Biochemist: The target is a rhodanese domain-containing protein from Erysipelotrichaceae, possibly just one domain of it. The site mixes positively charged arginines with hydrophobic helix surface and polar loops. How does an antibody Fv accommodate all that at once?

Target: MLDEQPLIIDVRQPDEFAHGHIPGAINVPLTDIVELTLEDEAILVCQTGRQSFAAKLILDDKGFRTKRMVNGMLQWEGPLE

Starting Fv: VH: EVKLEESGGGLVQPGGSMKLSCAASGFDINEEIMDWVRQSPEKGLEWVAEIQNNSKNEAIHYAESVKGRFTVSRDDSKSSVYLQMNSLRAEDTGIYYCSGESFKYWGQGTLVTVSA VL: QVVLTQSPGIMSASPGEKVTITCSASSSASLFYWFQQKPGTSPKLWIYSTAYRMSGVPARFRGSGSGTSYSLTISRMEAEDAATYYCQQINPSSSTFGGGTKLEIK

The predicted pose of the binder on its target:
Amino acid sequence: MLDEQPLIIDVRQPDEFAHGHIPGAINVPLTDIVELTLEDEAILVCQTGRQSFAAKLILDDKGFRTKRMVNGMLQWEGPLE
Amino acid sequence: EVKLEESGGGLVQPGGSMKLSCAASGFDINEEIMDWVRQSPEKGLEWVAEIQNNSKNEAIHYAESVKGRFTVSRDDSKSSVYLQMNSLRAEDTGIYYCSGESFKYWGQGTLVTVSA
Amino acid sequence: QVVLTQSPGIMSASPGEKVTITCSASSSASLFYWFQQKPGTSPKLWIYSTAYRMSGVPARFRGSGSGTSYSLTISRMEAEDAATYYCQQINPSSSTFGGGTKLEIK
Repeated sequence: MLDEQPLIIDVRQPDEFAHGHIPGAINVPLTDIVELTLEDEAILVCQTGRQSFAAKLILDDKGFRTKRMVNGMLQWEGPLE
Repeated sequence: EVKLEESGGGLVQPGGSMKLSCAASGFDINEEIMDWVRQSPEKGLEWVAEIQNNSKNEAIHYAESVKGRFTVSRDDSKSSVYLQMNSLRAEDTGIYYCSGESFKYWGQGTLVTVSA
Repeated sequence: QVVLTQSPGIMSASPGEKVTITCSASSSASLFYWFQQKPGTSPKLWIYSTAYRMSGVPARFRGSGSGTSYSLTISRMEAEDAATYYCQQINPSSSTFGGGTKLEIK
């Protein structure tokens, strides 16, 4: 397992992302996930975990490696940008 | 191979109580969303409850029709989810399914019949 | 609570016919799913996130929609497609299903 800085992809809508997101996260709304390509593992996040699961199904089907932040932004207690 | 197996259903009188269990194998339910969904001929599929890990109030939700009467809980060390049903009514009759990974996996269901 | 109005409630189609099932939501949803259920079995997730087919779902199935208006289309009906189809909306704290569409083969 690598512990290098993982890519965090926030699959929420842009207005949700703008209201607060994990610092350094990239907003790729779920509707755009099908166009995404990944070189390394990404951590997927949404508000509750359900949208990120759908994103994971899409990306896993394309052969990419992903993990999910379980419970989403609801459990995030770190800083926001 | 993922399996979800519901158990605990049966016949109960109105006002009674019953506890359903769902045992998971083939995937790690730790911190994953788990749902209860019921089905009757009159209403079709009806979402009942969800539970995310960590017991936070924001991580547990109920359908309005069961709020205050039903309690969902989980024991991740046993890979299990539970539905405690109190103050049962005839309209609670149906097949109760456990579902995992955002409705990707479903058990076979357990029948609950609430009848005088 | 978001109400899903699914139409039609029951329909028949001959092999090769195009089938369209609609699902109208009383307000917008975060996620929109379709399920197929055959008698005596559990529901199967069929289409997720509006338009994506689950593994093993034939390409003749297409989901579409946005906002409050969604549809499931079978481009050419086959006998194995006879089943009941349910739409589902999923929001952060709740979910509801449509009333179902029983699709029969002629």

Structural biologist: At the outset, VH carboxylates pair with target Arg50 and Arg68, VH CDR-H3 rests against target Phe53, and VL tyrosines cover target Val34, Ala54, Leu57 and Ile58. Numbering is sequential along each chain. All structures and binding outcomes here are computed, with no measurement behind them.

Biochemist: Characterise the binding outcome of lysine in place of VH Glu50.

Structural biologist: Predicted binding is essentially unchanged, so the starting design stands. A salt bridge to target Arg50 gives way to neighbouring positive charges, while VH Gln52 gains a hydrogen bond to target Asn71. That may compensate, but this salt bridge appears dispensable.

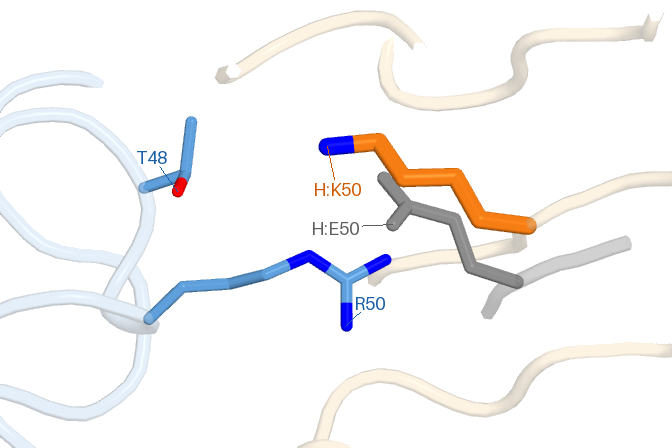
Lysine in place of VH Glu50 near target Thr48 and Arg50, with the old side chain gray, the new one orange and target residues blue. Only one of the repeated predictions is pictured each time, with dashes for its possible hydrogen bonds; some don't hold up in repeat predictions, and the text doesn't count them.

Biochemist: Does leucine in place of VH Glu101 disrupt association with the target?

Structural biologist: No, the prediction is stronger association, making this the best design so far. Both side chains lie against target Phe53, but leucine probably suits the ring better because it brings no charge to desolvate. VL Leu31 also picks up contact with target Leu30.

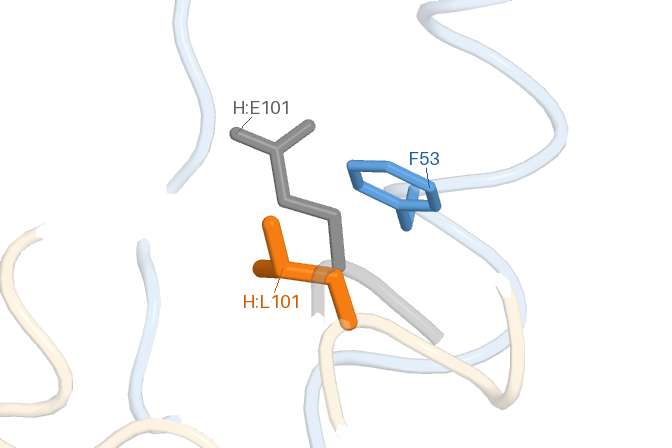
Leucine in place of VH Glu101, beside target Phe53.

Biochemist: If the best design so far acquires glycine in place of VH Ile33, which way does binding move?

Structural biologist: Sharply downward, most likely. Isoleucine sits against target Arg50; with glycine, no reliable complex is predicted. Removing the side chain may leave the arginine unsupported and loosen CDR-H1, so isoleucine stays.

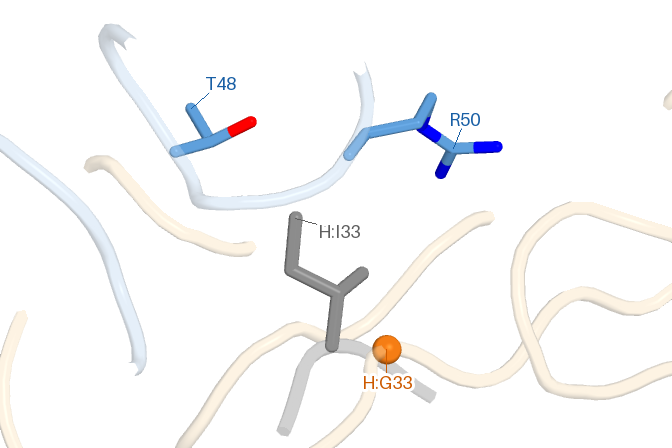
Glycine in place of VH Ile33, with target Thr48 and Arg50.

Biochemist: What is the outcome of glutamate in place of VH Ser102?

Structural biologist: Impaired binding, by prediction, so it is dropped. Glutamate keeps serine's contacts with target Arg50 and Phe53 and even adds a salt bridge to the arginine. However, VH Glu31 loses target Asn71, VH Lys104 loses target Phe53, and VH Asn53 loses its hydrogen bond to target Gln75. Accommodating the longer, charged side chain may cost more than the ion pair returns.

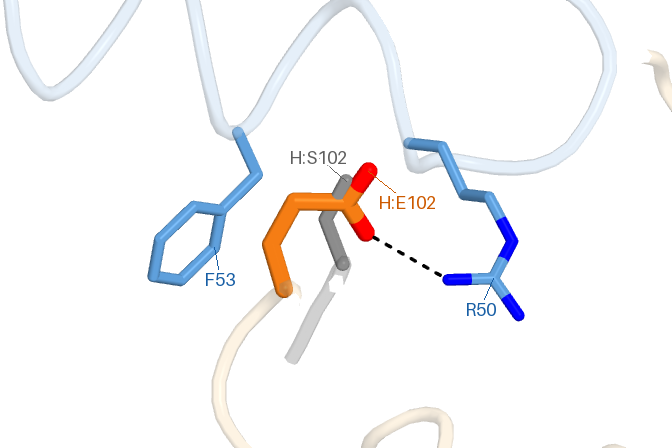
Glutamate in place of VH Ser102, with target Arg50 and Phe53.

Biochemist: Does tryptophan in place of VH Leu101 disrupt association?

Structural biologist: Yes, modelled association weakens, and leucine remains. Tryptophan still meets target Phe53, but the hydrogen bond from VH Asn53 to target Gln75 disappears. I infer that this position suits a moderate-sized hydrophobe, with the bulky indole perhaps shifting the fit.

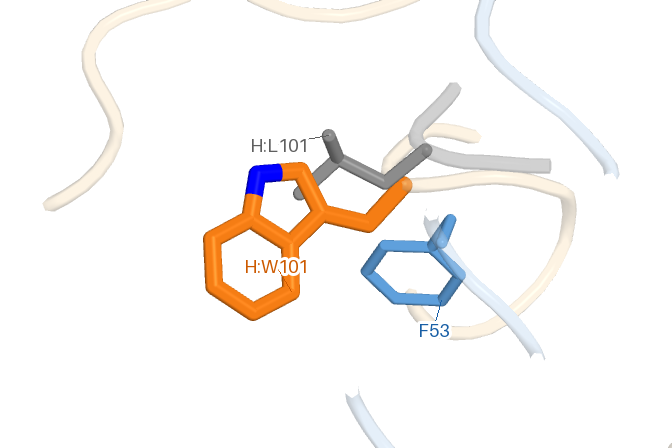
Tryptophan in place of VH Leu101, beside target Phe53.

Biochemist: Suppose we have lysine in place of VH Glu32. Where does binding go?

Structural biologist: Far down, in the prediction, so glutamate is retained. It forms a salt bridge with target Arg68 and touches target Val70, whereas the lysine design has no dependable bound arrangement. Repulsion from the arginine is a plausible cause. Charge reversal matters much more here than at VH position 50.

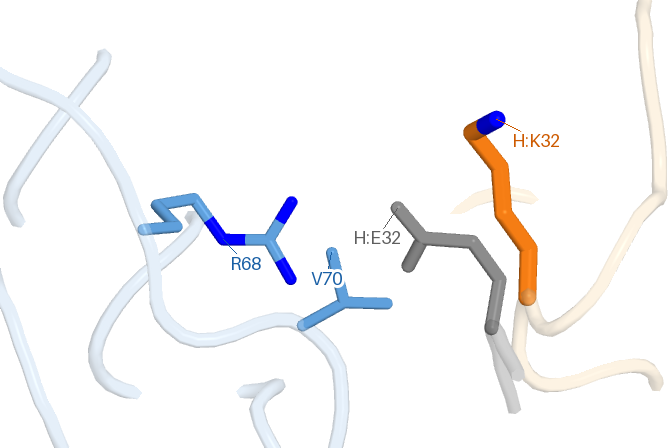
Lysine in place of VH Glu32, with target Arg68 and Val70.

Biochemist: Characterise the outcome of glutamate in place of VH Asp35.

Structural biologist: Severely impaired predicted binding, and aspartate stays. It makes a salt bridge with target Arg50, but with glutamate the Fv cannot be placed on the target with confidence. Since the charge is the same, geometry is the likely problem: an extra methylene may misplace the carboxylate or crowd its neighbours.

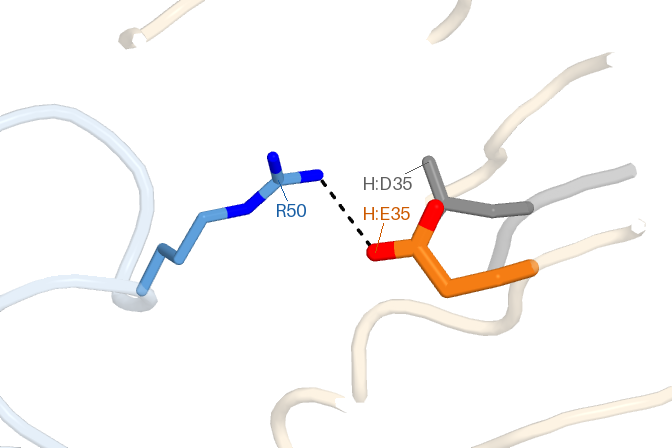
Glutamate in place of VH Asp35, with target Arg50.

Biochemist: Does asparagine in place of VH Ser102 disrupt association?

Structural biologist: No, computed association improves, and this becomes the best design so far. Asparagine preserves the contacts with target Arg50 and Phe53 and adds a hydrogen bond to the arginine, although VL Leu31 lets go of target Leu30. A compact neutral amide seems to offer a polar partner that serine does not, without glutamate's length and charge.

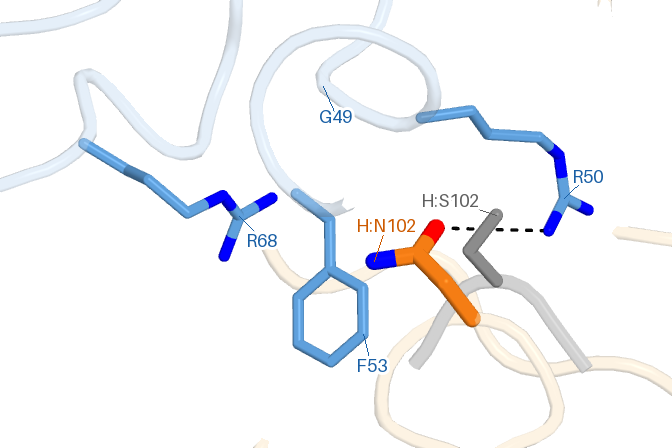
Asparagine in place of VH Ser102, among target Gly49, Arg50, Phe53 and Arg68.

Biochemist: If that design takes arginine in place of VH Phe103, which way does binding move?

Structural biologist: Steeply downward, most likely, so phenylalanine is kept. Its ring lies against target Arg50, while the arginine design yields no trustworthy complex. Aromatic rings make good neighbours for guanidinium groups, and substituting another positive charge probably turns attraction into repulsion.

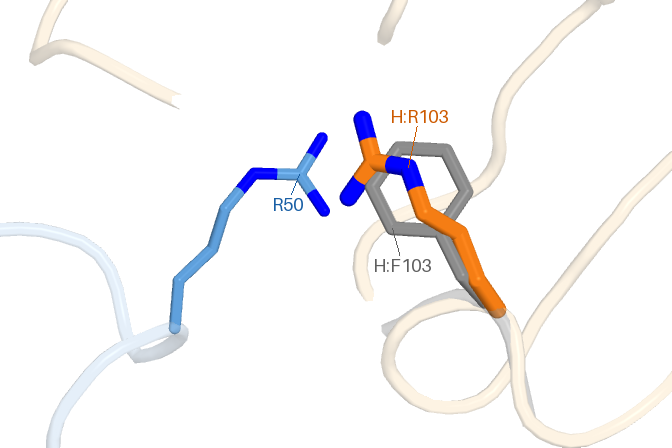
Arginine in place of VH Phe103, laid onto the earlier design's pose beside target Arg50.

Biochemist: How does binding fare with arginine in place of VL Tyr52?

Structural biologist: It is predicted to weaken, and the substitution is discarded. Tyrosine spans target Val34 and Ile58; arginine keeps only Ile58. A flexible, charged chain presumably covers this hydrophobic patch less well than a ring.

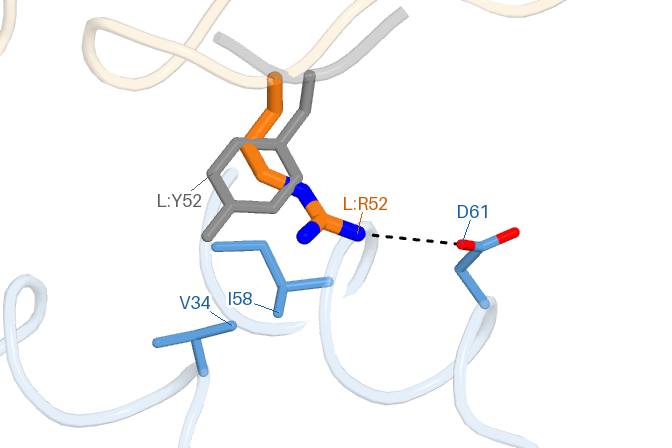
Arginine in place of VL Tyr52, with target Val34, Ile58 and Asp61.

Biochemist: Do histidine in place of VL Tyr52 and aspartate in place of VL Pro92 together disrupt association?

Structural biologist: No, predicted association is promoted, and both enter the best design so far. Histidine maintains a ring against target Val34 and Ile58. Proline only grazes target Thr48, whereas aspartate settles against target Gln47 and Thr48, despite lying near the similarly charged target Glu16. The fuller loop contact may help, but neither substitution can be credited separately.

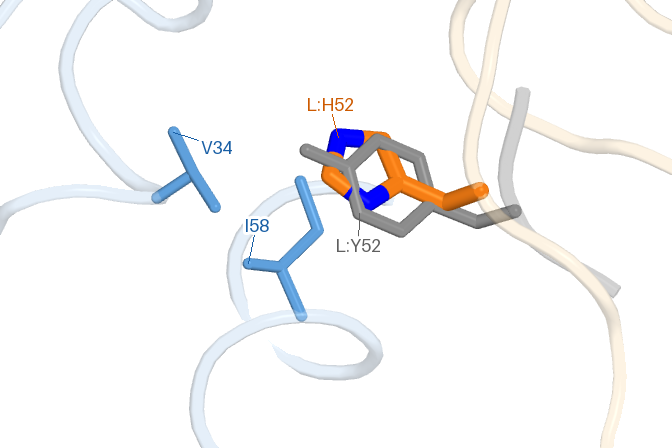
Histidine in place of VL Tyr52, with target Val34 and Ile58.

Biochemist: With phenylalanine in place of VL Ser93, which direction would binding take?

Structural biologist: Probably neither; the prediction stays flat and serine remains. Serine has no consistent target contact, and phenylalanine reaches target Thr48 and Leu74. The contacts do not explain why this added coverage brings no benefit.

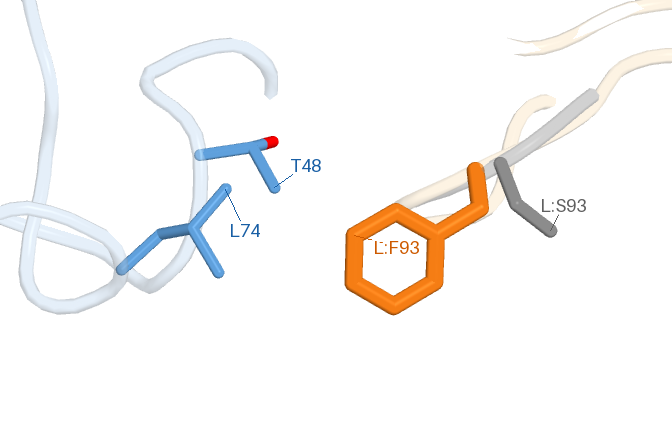
Phenylalanine in place of VL Ser93, with target Thr48 and Leu74.

Biochemist: Characterise the outcome of glutamate in place of VL Leu31 together with valine in place of VL Ile90.

Structural biologist: Greatly impaired binding in the model, so neither is adopted. Leucine touches target Arg50 and Gln51, but glutamate keeps only Gln51. Valine, like isoleucine, still meets the arginine. VH Asn102 gains a hydrogen bond to that arginine's backbone, yet VH Glu31 loses target Asn71, VH Glu32 loses target Val70, and VH Gln52 loses its hydrogen bond to the target Thr48 backbone. Thinner hydrophobic cover around the arginine may unsettle the interface, though either substitution could be responsible.

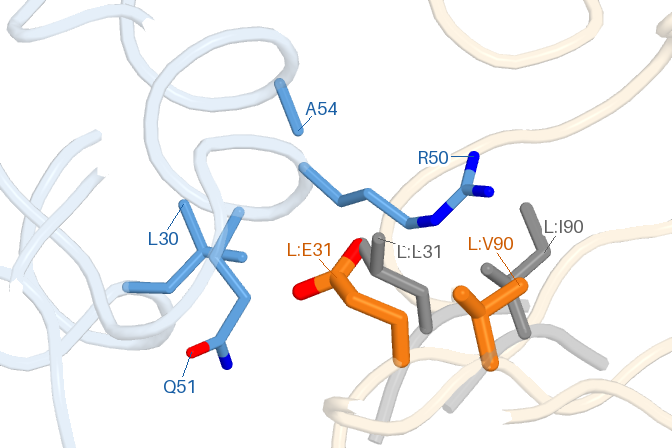
Glutamate in place of VL Leu31 and valine in place of VL Ile90, with target Leu30, Arg50, Gln51 and Ala54.

Biochemist: Does glycine in place of VL Asn91 disrupt association?

Structural biologist: No, predicted association is about the same, and asparagine stays. Either residue only brushes target Arg50, so there seems to be little interaction to lose.

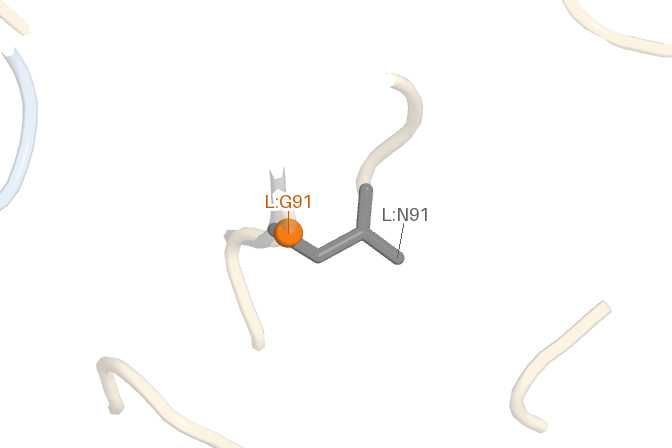
Glycine in place of VL Asn91, with no target residue close enough to be drawn.

Biochemist: If the best design so far acquires leucine in place of VH Phe103, where does binding move?

Structural biologist: Downward, most likely, so phenylalanine is again retained. Leucine scarcely reaches target Arg50, and the contacts of VH Glu31, Glu32 and Lys104 with target Asn71, Val70 and Phe53, respectively, are lost. It does less predicted harm than arginine, but hydrophobicity alone seems insufficient. The broad aromatic face probably matters.

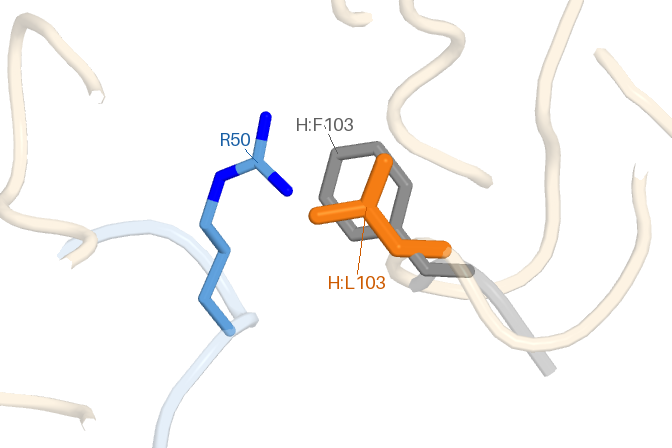
Leucine in place of VH Phe103, beside target Arg50.

Biochemist: What is the binding outcome of arginine in place of VL Tyr48?

Structural biologist: A large predicted loss, so tyrosine stays. Although it belongs to the framework, it covers target Leu57 and Ile58, and with arginine no convincing binding mode emerges. As at VL position 52, a charged chain appears to be a poor replacement for a ring on hydrophobic surface.

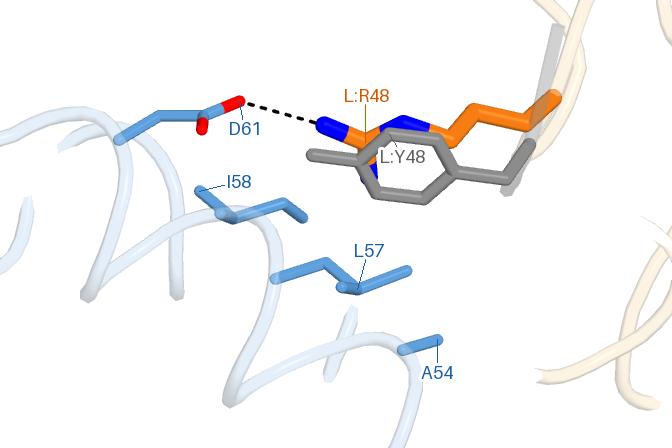
Arginine in place of VL Tyr48, with target Ala54, Leu57, Ile58 and Asp61.

Biochemist: Do proline in place of VH Asn53 and lysine in place of VH Asn54 together disrupt association?

Structural biologist: Yes, modelled association is weaker, and neither is carried forward. In the best design so far, neither asparagine holds a lasting target contact. Proline meets target Val70, and lysine skims target Asn71 and Gln75. Meanwhile, VH Glu31 loses target Asn71, VH Glu32 loses target Val70, and VH Gln52 loses its hydrogen bond to the target Thr48 backbone. A reshaped CDR-H2 may displace its neighbours, but the effects of the substitutions cannot be separated.

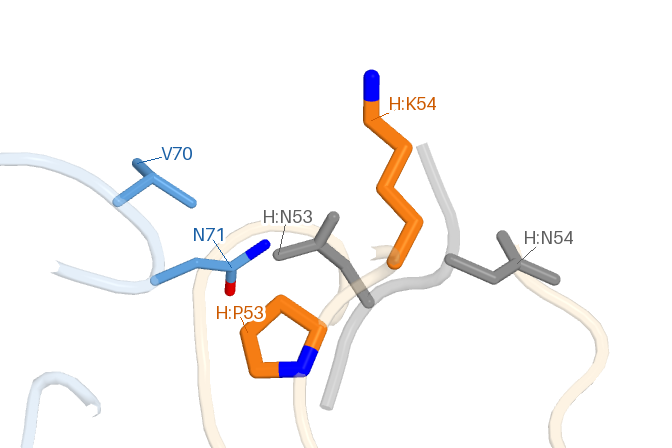
Proline in place of VH Asn53 and lysine in place of VH Asn54, with target Val70 and Asn71.

Biochemist: Which design comes out best overall?

Structural biologist: The one combining VH Leu101 and Asn102 with VL His52 and Asp92. Its interface is confidently modelled, and its predicted binding is far better than that of the starting design.

Final Fv: VH: EVKLEESGGGLVQPGGSMKLSCAASGFDINEEIMDWVRQSPEKGLEWVAEIQNNSKNEAIHYAESVKGRFTVSRDDSKSSVYLQMNSLRAEDTGIYYCSGLNFKYWGQGTLVTVSA VL: QVVLTQSPGIMSASPGEKVTITCSASSSASLFYWFQQKPGTSPKLWIYSTAHRMSGVPARFRGSGSGTSYSLTISRMEAEDAATYYCQQINDSSSTFGGGTKLEIK

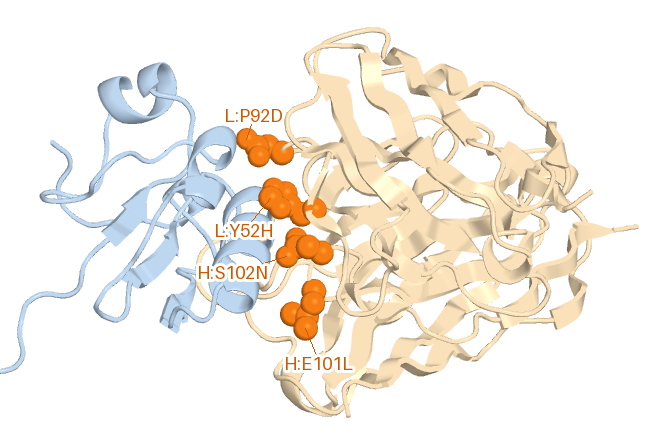
The whole final complex, with the target pale blue, the binder pale orange and the side chains that differ from the start as orange spheres.

Biochemist: So what does this target want from a binder?

Structural biologist: The predictions favour a closely fitted surround for target Arg50: a short carboxylate at VH Asp35, a hydrophobic side chain at VH Ile33, an aromatic ring at VH Phe103 and a neutral amide at VH Asn102. VL Leu31 and Ile90 add nonpolar cover and fare badly when replaced together.

Elsewhere, they favour an acid at VH Glu32 for target Arg68, a moderate hydrophobe at VH Leu101 for target Phe53, and rings at VL Tyr48 and His52 for target Val34, Leu57 and Ile58. VL Asp92, against target Gln47 and Thr48, is supported only in combination with His52. VH position 50 and VL positions 91 and 93 tolerate the substitutions tried.

The predictions argue against positive charge at VH positions 32 and 103 or VL positions 48 and 52, and against lengthening VH Asp35, removing the side chain of VH Ile33 or putting tryptophan at VH position 101. They also disfavour gaining a local contact, even a salt bridge, at the expense of the fit across the rest of the interface.